Scientist: The target is a helix-turn-helix protein from Eubacteriales.

Target sequence: MENKFASRLKILRMSHRMTQDQVANYLGASRQAIANYEHGKRECGIDSLIMLSDLFGVTVDYLVGHSDEKN

Starting nanobody, numbered sequentially along the chain: QVQLVESGGGMVQPGGSLRLSCAASGFAVRSNSMSWVRRAPGKGPEWVSTIFGRSGYKDYADSVKGRFTISRDNAKNTLYLQMNSLKPEDTALYYCAKMGFDAGNGFEYWGQGTQVTVSS

Here is the predicted structure of the unmutated complex.
């Protein structure tokens, strides 16, 4: 099963011109946590998914790979 | 169809203030990341500020932190940039831009810009 969360998070972050530190600060997490998410080493919790959906203006379904429709 | 129309530019003395507006159509400002970008005479584009998605999270270039404030009025579908303590180096053509979603590293749409001139 492809980890679409990792790839979609990285693409969204880069397309919005954000560093991993900036996303980490927004979530109240460490930069290493963002790096782990983008490399598929860890999954974030539900609260962080909702915050990322709000940050990038995409659905949670898109973020987790349940849908290819961004919004 | 997406359109962005900037306004509110003008001539102002150092230390003065201006508020720029960006009227958006064809999409909802509330749910999209939007940026202000400026281009000074003879220079390339410089990112100024972004307000992100539905969250309203805000970020600023170091050169404008503490002086500029990005905001939006979702009911009027309008983005703003409040510029205080203006300096001559803030002189530029200011564009608002809608950010893209996919692998591109850039702004998807922007307007014609509004000129800000800071001089004595």
């Amino acid at each position: 099963m492809e980890n679409k969360f990792a790839s979609r998070l990285k693409i969204l972050r880069m397309s919005h011109r954000m560093t991993q530190d900036q996303v980490a600060n927004y979530l109240g997490a460490s930069r290493q946590a963002i790096a782990n998410y983008e490399h598929g080493k860890r999954e974030c919790g539900i609260d962080s998914l909702i915050m990322l959906s709000d940050l990038f203006g995409v659905t949670v379904d898109y973020l987790v790979g349940h849908s290819d429709e961004k919004n | 169809q997406v359109q962005l129309v900037e306004s509110g530019g003008g001539m102002v003395q150092p230390g003065g203030s201006l508020r720029l507006s960006c009227a958006a159509s064809g999409f909802a400002v509330r749910s999209n990341s939007m940026s202000w970008v400026r281009r000074a005479p003879g220079k390339g584009p410089e990112w100024v500020s972004t307000i992100f998605g539905r969250s309203g999270y805000k970020d600023y270039a170091d050169s404008v932190k503490g002086r500029f404030t990005i905001s939006r009025d979702n009911a009027k579908n309008t983005l703003y940039l409040q510029m205080n303590s203006l300096k001559p180096e803030d002189t530029a053509l200011y564009y608002c831009a809608k950010m893209g979603f996919d692998a591109g590293n850039g702004f998807e749409y922007w307007g014609q810009g509004t000129q800000v001139t800071v001089s004595s």

Colleague: All structures and outcomes here are computed predictions, and none has been confirmed by experiment.

Scientist: What do the nanobody replacements Arg54Lys and Asp102Gln together do to predicted binding?

Colleague: Decline. CDR2 keeps a positive charge while CDR3 loses a negative one. Neither this design nor the start is placed reliably on the target, so contacts can't explain the result. The start remains the working design.

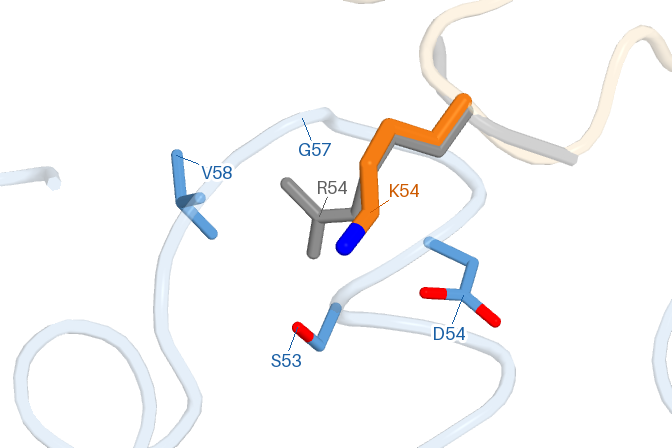
Arg54Lys, with the old side chain gray, the new one orange, and target Ser53, Asp54, Gly57 and Val58 blue. Each close-up shows one of several predicted models, with close polar atoms joined by dashes; the text goes by what most predictions agree on, which may be fewer bonds.

Scientist: Would I regret ordering Ser33Asp?

Colleague: Probably; predicted binding gets worse. A small CDR1 hydroxyl becomes a carboxylate, which may be harder to bury, though the binding geometry is uncertain.

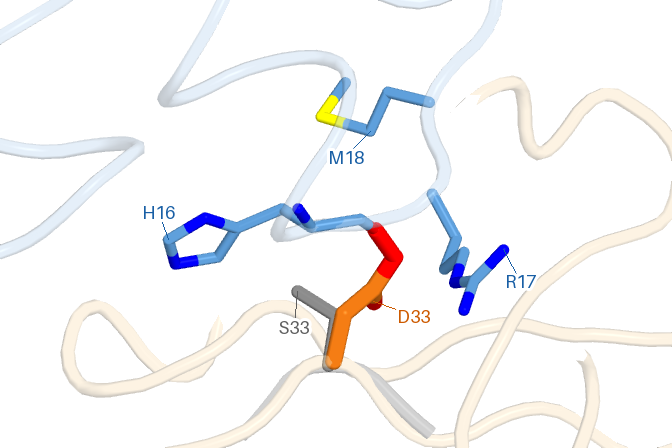
Ser33Asp with target His16, Arg17 and Met18, the old binder overlaid on the new pose.

Scientist: True or false: Gly100Ser with Asp102Tyr would favor binding.

Colleague: False; the pair is expected to disfavor it. CDR3 loses a flexible glycine and trades an acid for an aromatic ring, and either could be responsible.

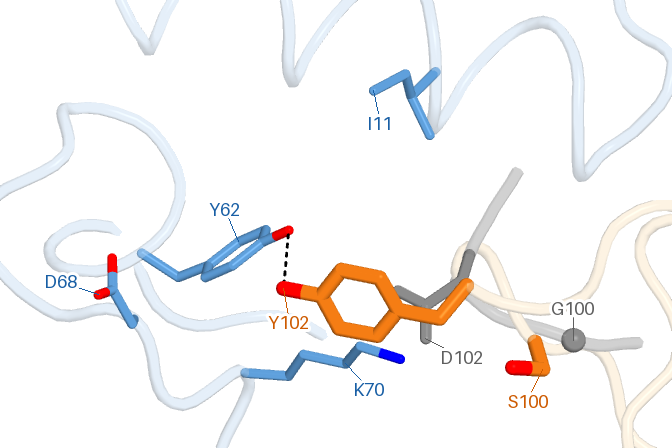
Gly100Ser and Asp102Tyr with target Ile11, Tyr62, Asp68 and Lys70.

Scientist: Predict the consequence of Asp102Phe for target engagement.

Colleague: Weaker predicted engagement. A hydrophobic ring replaces the CDR3 acid, with no dependable pose to show whether it finds a partner.

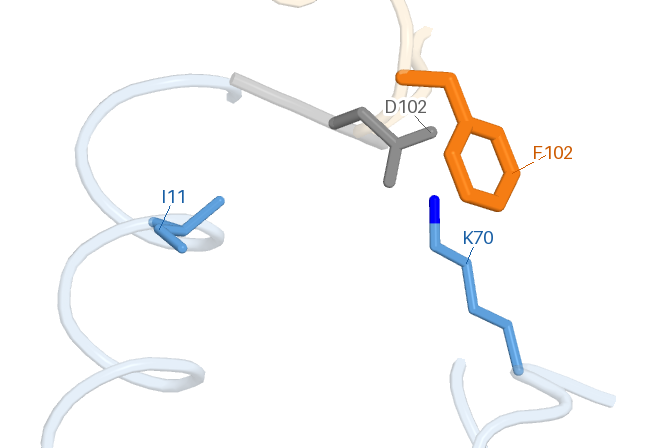
Asp102Phe with target Ile11 and Lys70.

Scientist: Give me a verdict on the modelled effect of Gly100Ala.

Colleague: Decline. Alanine adds only a methyl group, so CDR3 may need glycine's compactness or backbone freedom here.

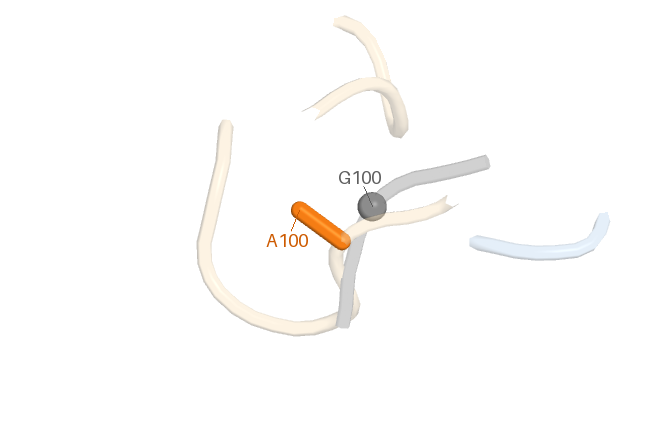
Gly100Ala, with no target residue close enough to draw.

Scientist: Is Phe101Gln an order I'd regret?

Colleague: Probably; computed binding worsens. A polar amide replaces a CDR3 ring, perhaps removing useful hydrophobic surface.

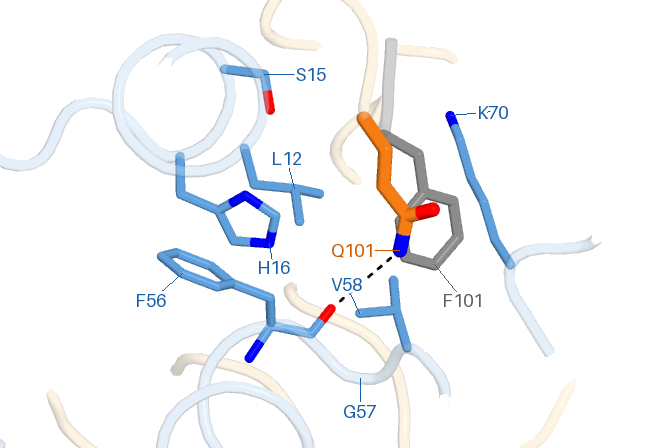
Phe101Gln with target Leu12, His16, Val58 and Lys70.

Scientist: True or false: Ser55Asn plus Phe101Thr would beat the working design.

Colleague: False; predicted binding falls. Losing the ring at 101 may matter again, but I can't separate that from the larger polar side chain in CDR2.

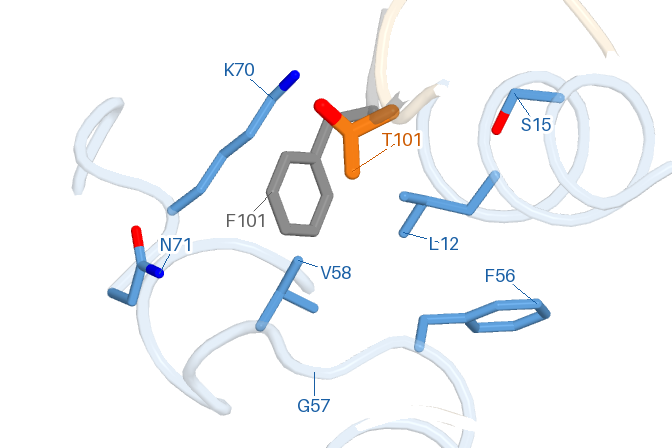
Phe101Thr with target Leu12, Ser15, Val58 and Lys70.

Scientist: What do you predict for Arg54Lys alone?

Colleague: Probably weaker engagement. The charge is preserved, so arginine's reach or its broader hydrogen-bonding group may be what counts.

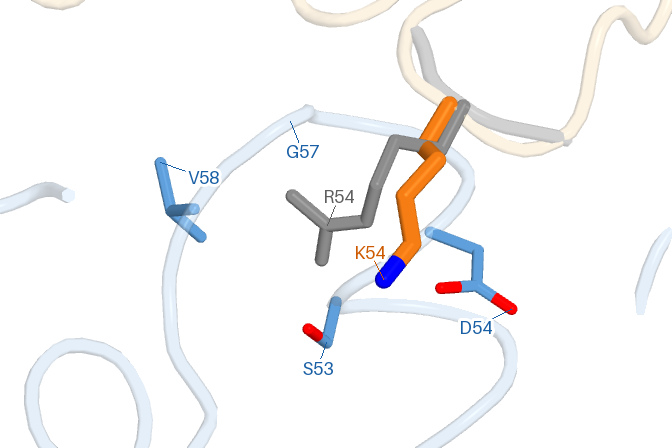
Arg54Lys with target Ser53, Asp54, Gly57 and Val58.

Scientist: Sum up the prediction for Phe52Asn with Asp102Trp.

Colleague: Decline. CDR2 loses an aromatic ring and CDR3 gains a bulky one. The placement is unresolved, and neither replacement can be singled out.

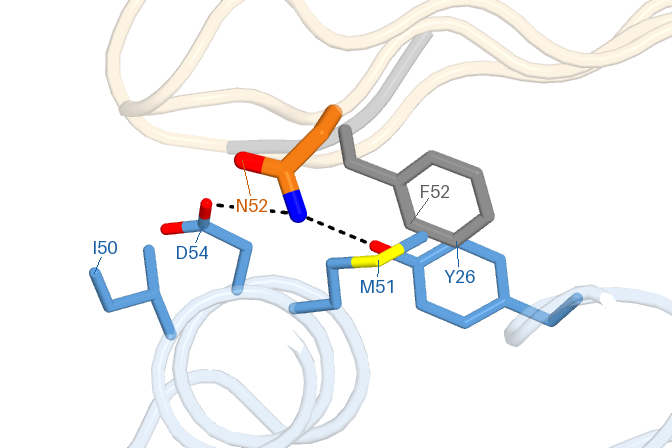
Phe52Asn with target Tyr26, Ile50, Met51 and Asp54, the old binder overlaid on the new pose.

Scientist: Would I be sorry to order Phe52Ile with Ser55Ala?

Colleague: Probably; modelled binding gets worse. CDR2 loses both a ring and a hydroxyl, with no trustworthy contacts to show which matters.

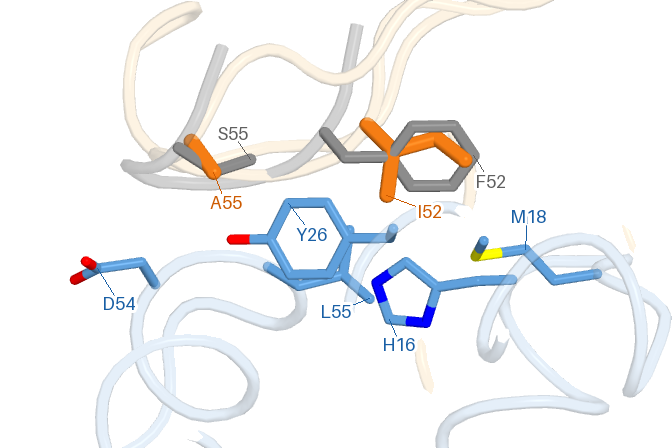
Phe52Ile and Ser55Ala with target His16, Met18, Tyr26, Asp54 and Leu55.

Scientist: True or false: Phe52Leu would favor binding.

Colleague: False; it is predicted to disfavor binding. Leucine is also hydrophobic, which suggests that phenylalanine's size or flat shape matters.

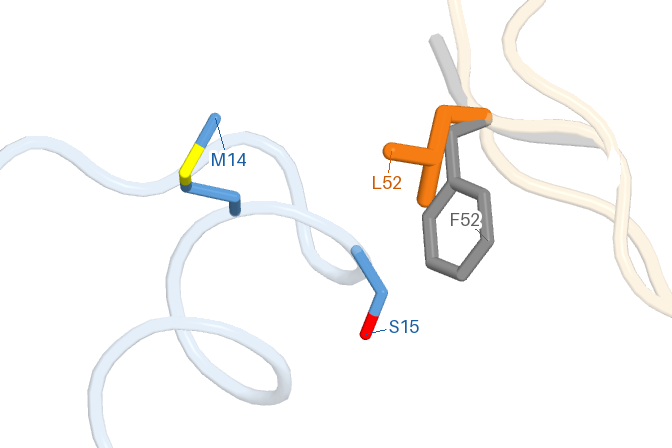
Phe52Leu with target Met14 and Ser15, the old binder overlaid on the new pose.

Scientist: Predict engagement for Phe52Ile by itself.

Colleague: Probably weaker, by the predictions. Branching closer to the backbone is no substitute either, consistent with a preference for the ring.

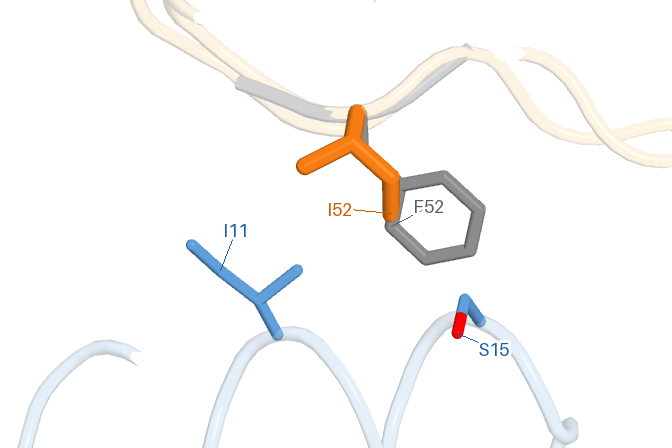
Phe52Ile with target Ile11 and Ser15, the old binder overlaid on the new pose.

Scientist: And a verdict on the computed effect of Ser55Ala by itself?

Colleague: Decline. Only the hydroxyl is removed. It might support the CDR2 loop's shape, but the structures are too uncertain to tell.

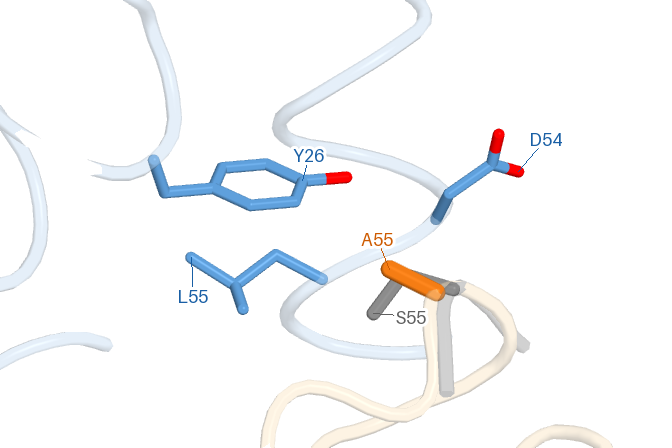
Ser55Ala with target Tyr26, Asp54 and Leu55.

Scientist: Binding-wise, would I regret Asn105Arg?

Colleague: Probably; binding is expected to worsen. A short, neutral CDR3 amide becomes long and positive, and no reliable contact explains the cost.

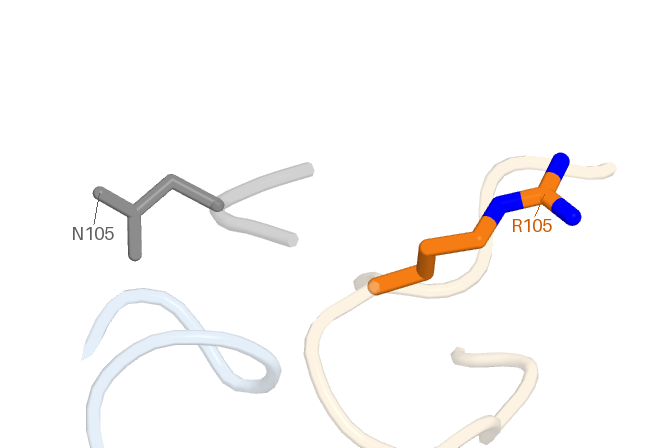
Asn105Arg, the old binder overlaid on the new pose, with no target residue near enough to draw.

Scientist: True or false: Asp102Tyr alone would improve on the working design.

Colleague: False; predicted binding weakens, so the start still stands. As with phenylalanine, the loop may miss aspartate's charge or small size.

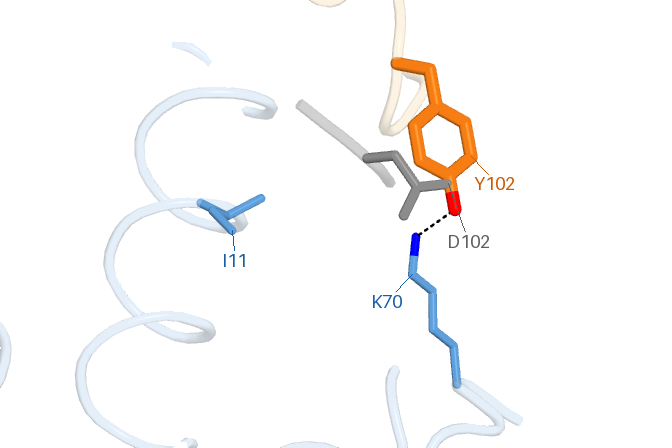
Asp102Tyr with target Ile11 and Lys70.

Scientist: What is your prediction for Ala103Pro?

Colleague: Probably stronger engagement. The previously uncertain nanobody now takes a defined position, with its Pro103 resting against Ile11 in a target helix. Proline's ring offers nonpolar surface and restricts the backbone, which may steady CDR3. This becomes the working design.

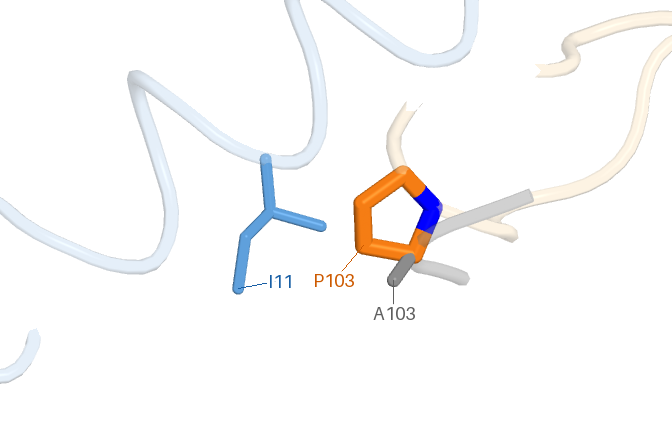
Ala103Pro with target Ile11.

Scientist: What does adding Arg30Gly and Gly104Glu do to predicted binding?

Colleague: Improvement. Neither position 30 in CDR1 nor 104 in CDR3 touches the target consistently, before or after, so contacts don't explain it. Loop shape or the more negative overall charge might contribute. Both replacements join Pro103 in the working design, their separate effects unknown.

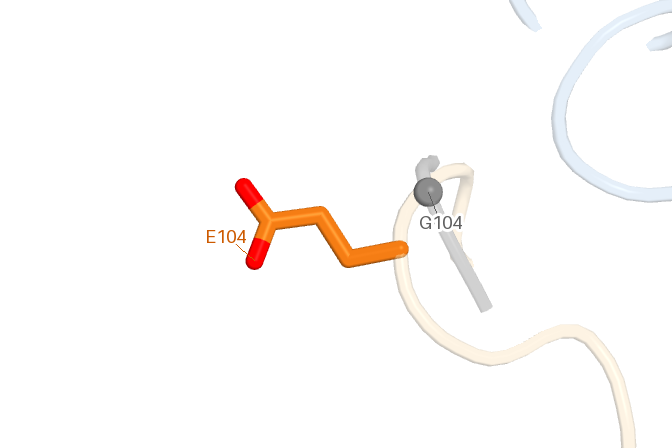
Gly104Glu, with no target residue close enough to draw.

Scientist: Is Gly106Pro something I'd regret ordering?

Colleague: No, predicted binding improves greatly. The nanobody's Gly106 only grazes target Ser15, whereas Pro106 lies against Arg17 in a target loop. Its Pro103 also gains contact with target Met14. The new ring can pack along an arginine side chain and may stiffen CDR3, seating Pro103 more fully on the helix. This replacement is kept.

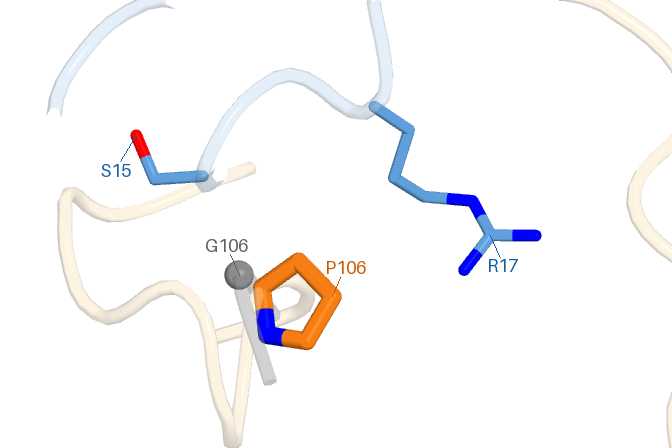
Gly106Pro with target Ser15 and Arg17.

Scientist: Which design ranks highest overall?

Colleague: The one carrying Arg30Gly, Ala103Pro, Gly104Glu and Gly106Pro. Its predicted binding is far better than the start's, and its interface is modelled with confidence.

Its sequence: QVQLVESGGGMVQPGGSLRLSCAASGFAVGSNSMSWVRRAPGKGPEWVSTIFGRSGYKDYADSVKGRFTISRDNAKNTLYLQMNSLKPEDTALYYCAKMGFDPENPFEYWGQGTQVTVSS

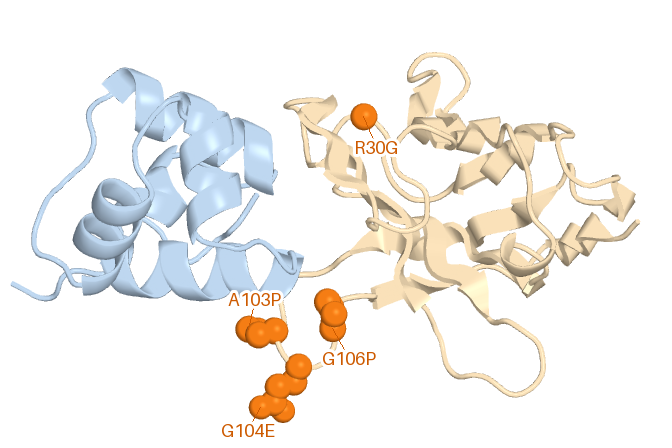
The whole final complex, target pale blue and binder pale orange, with side chains that differ from the start as orange spheres.

Scientist: So what does this target want from a binder?

Colleague: In CDR2, the predictions favor aromatic packing beside a set of hydrogen bonds. Binder Phe52 sits against target His16, Met18 and Leu55, and binder Tyr57 against target Met18, Tyr26 and Leu55. Binder Arg54 forms a salt bridge with target Asp54 and hydrogen bonds to target Ser53 and the Val58 backbone. The backbone of binder Gly53, Arg54 and Ser55 bonds to that of target Asp54 and Leu55. Small polar side chains add further hydrogen bonds, from binder Asp59 to target Gln22 and from Ser33 in CDR1 to target His16.

In CDR3, they favor nonpolar surface and prolines at 103 and 106. Binder Phe101 nestles among target Leu12, His16, Val58 and Lys70, while Pro103 covers target Ile11, Met14 and Ser15. Binder Met99, Pro106 and Phe107 gather around target Arg17.

They disfavor giving up the binder's rings at 52 and 101, and introducing aspartate at 33, lysine at 54, alanine at 55 or 100, aromatics at 102 or arginine at 105. Those cautions are more tentative, because they come from designs whose placement on the target is uncertain.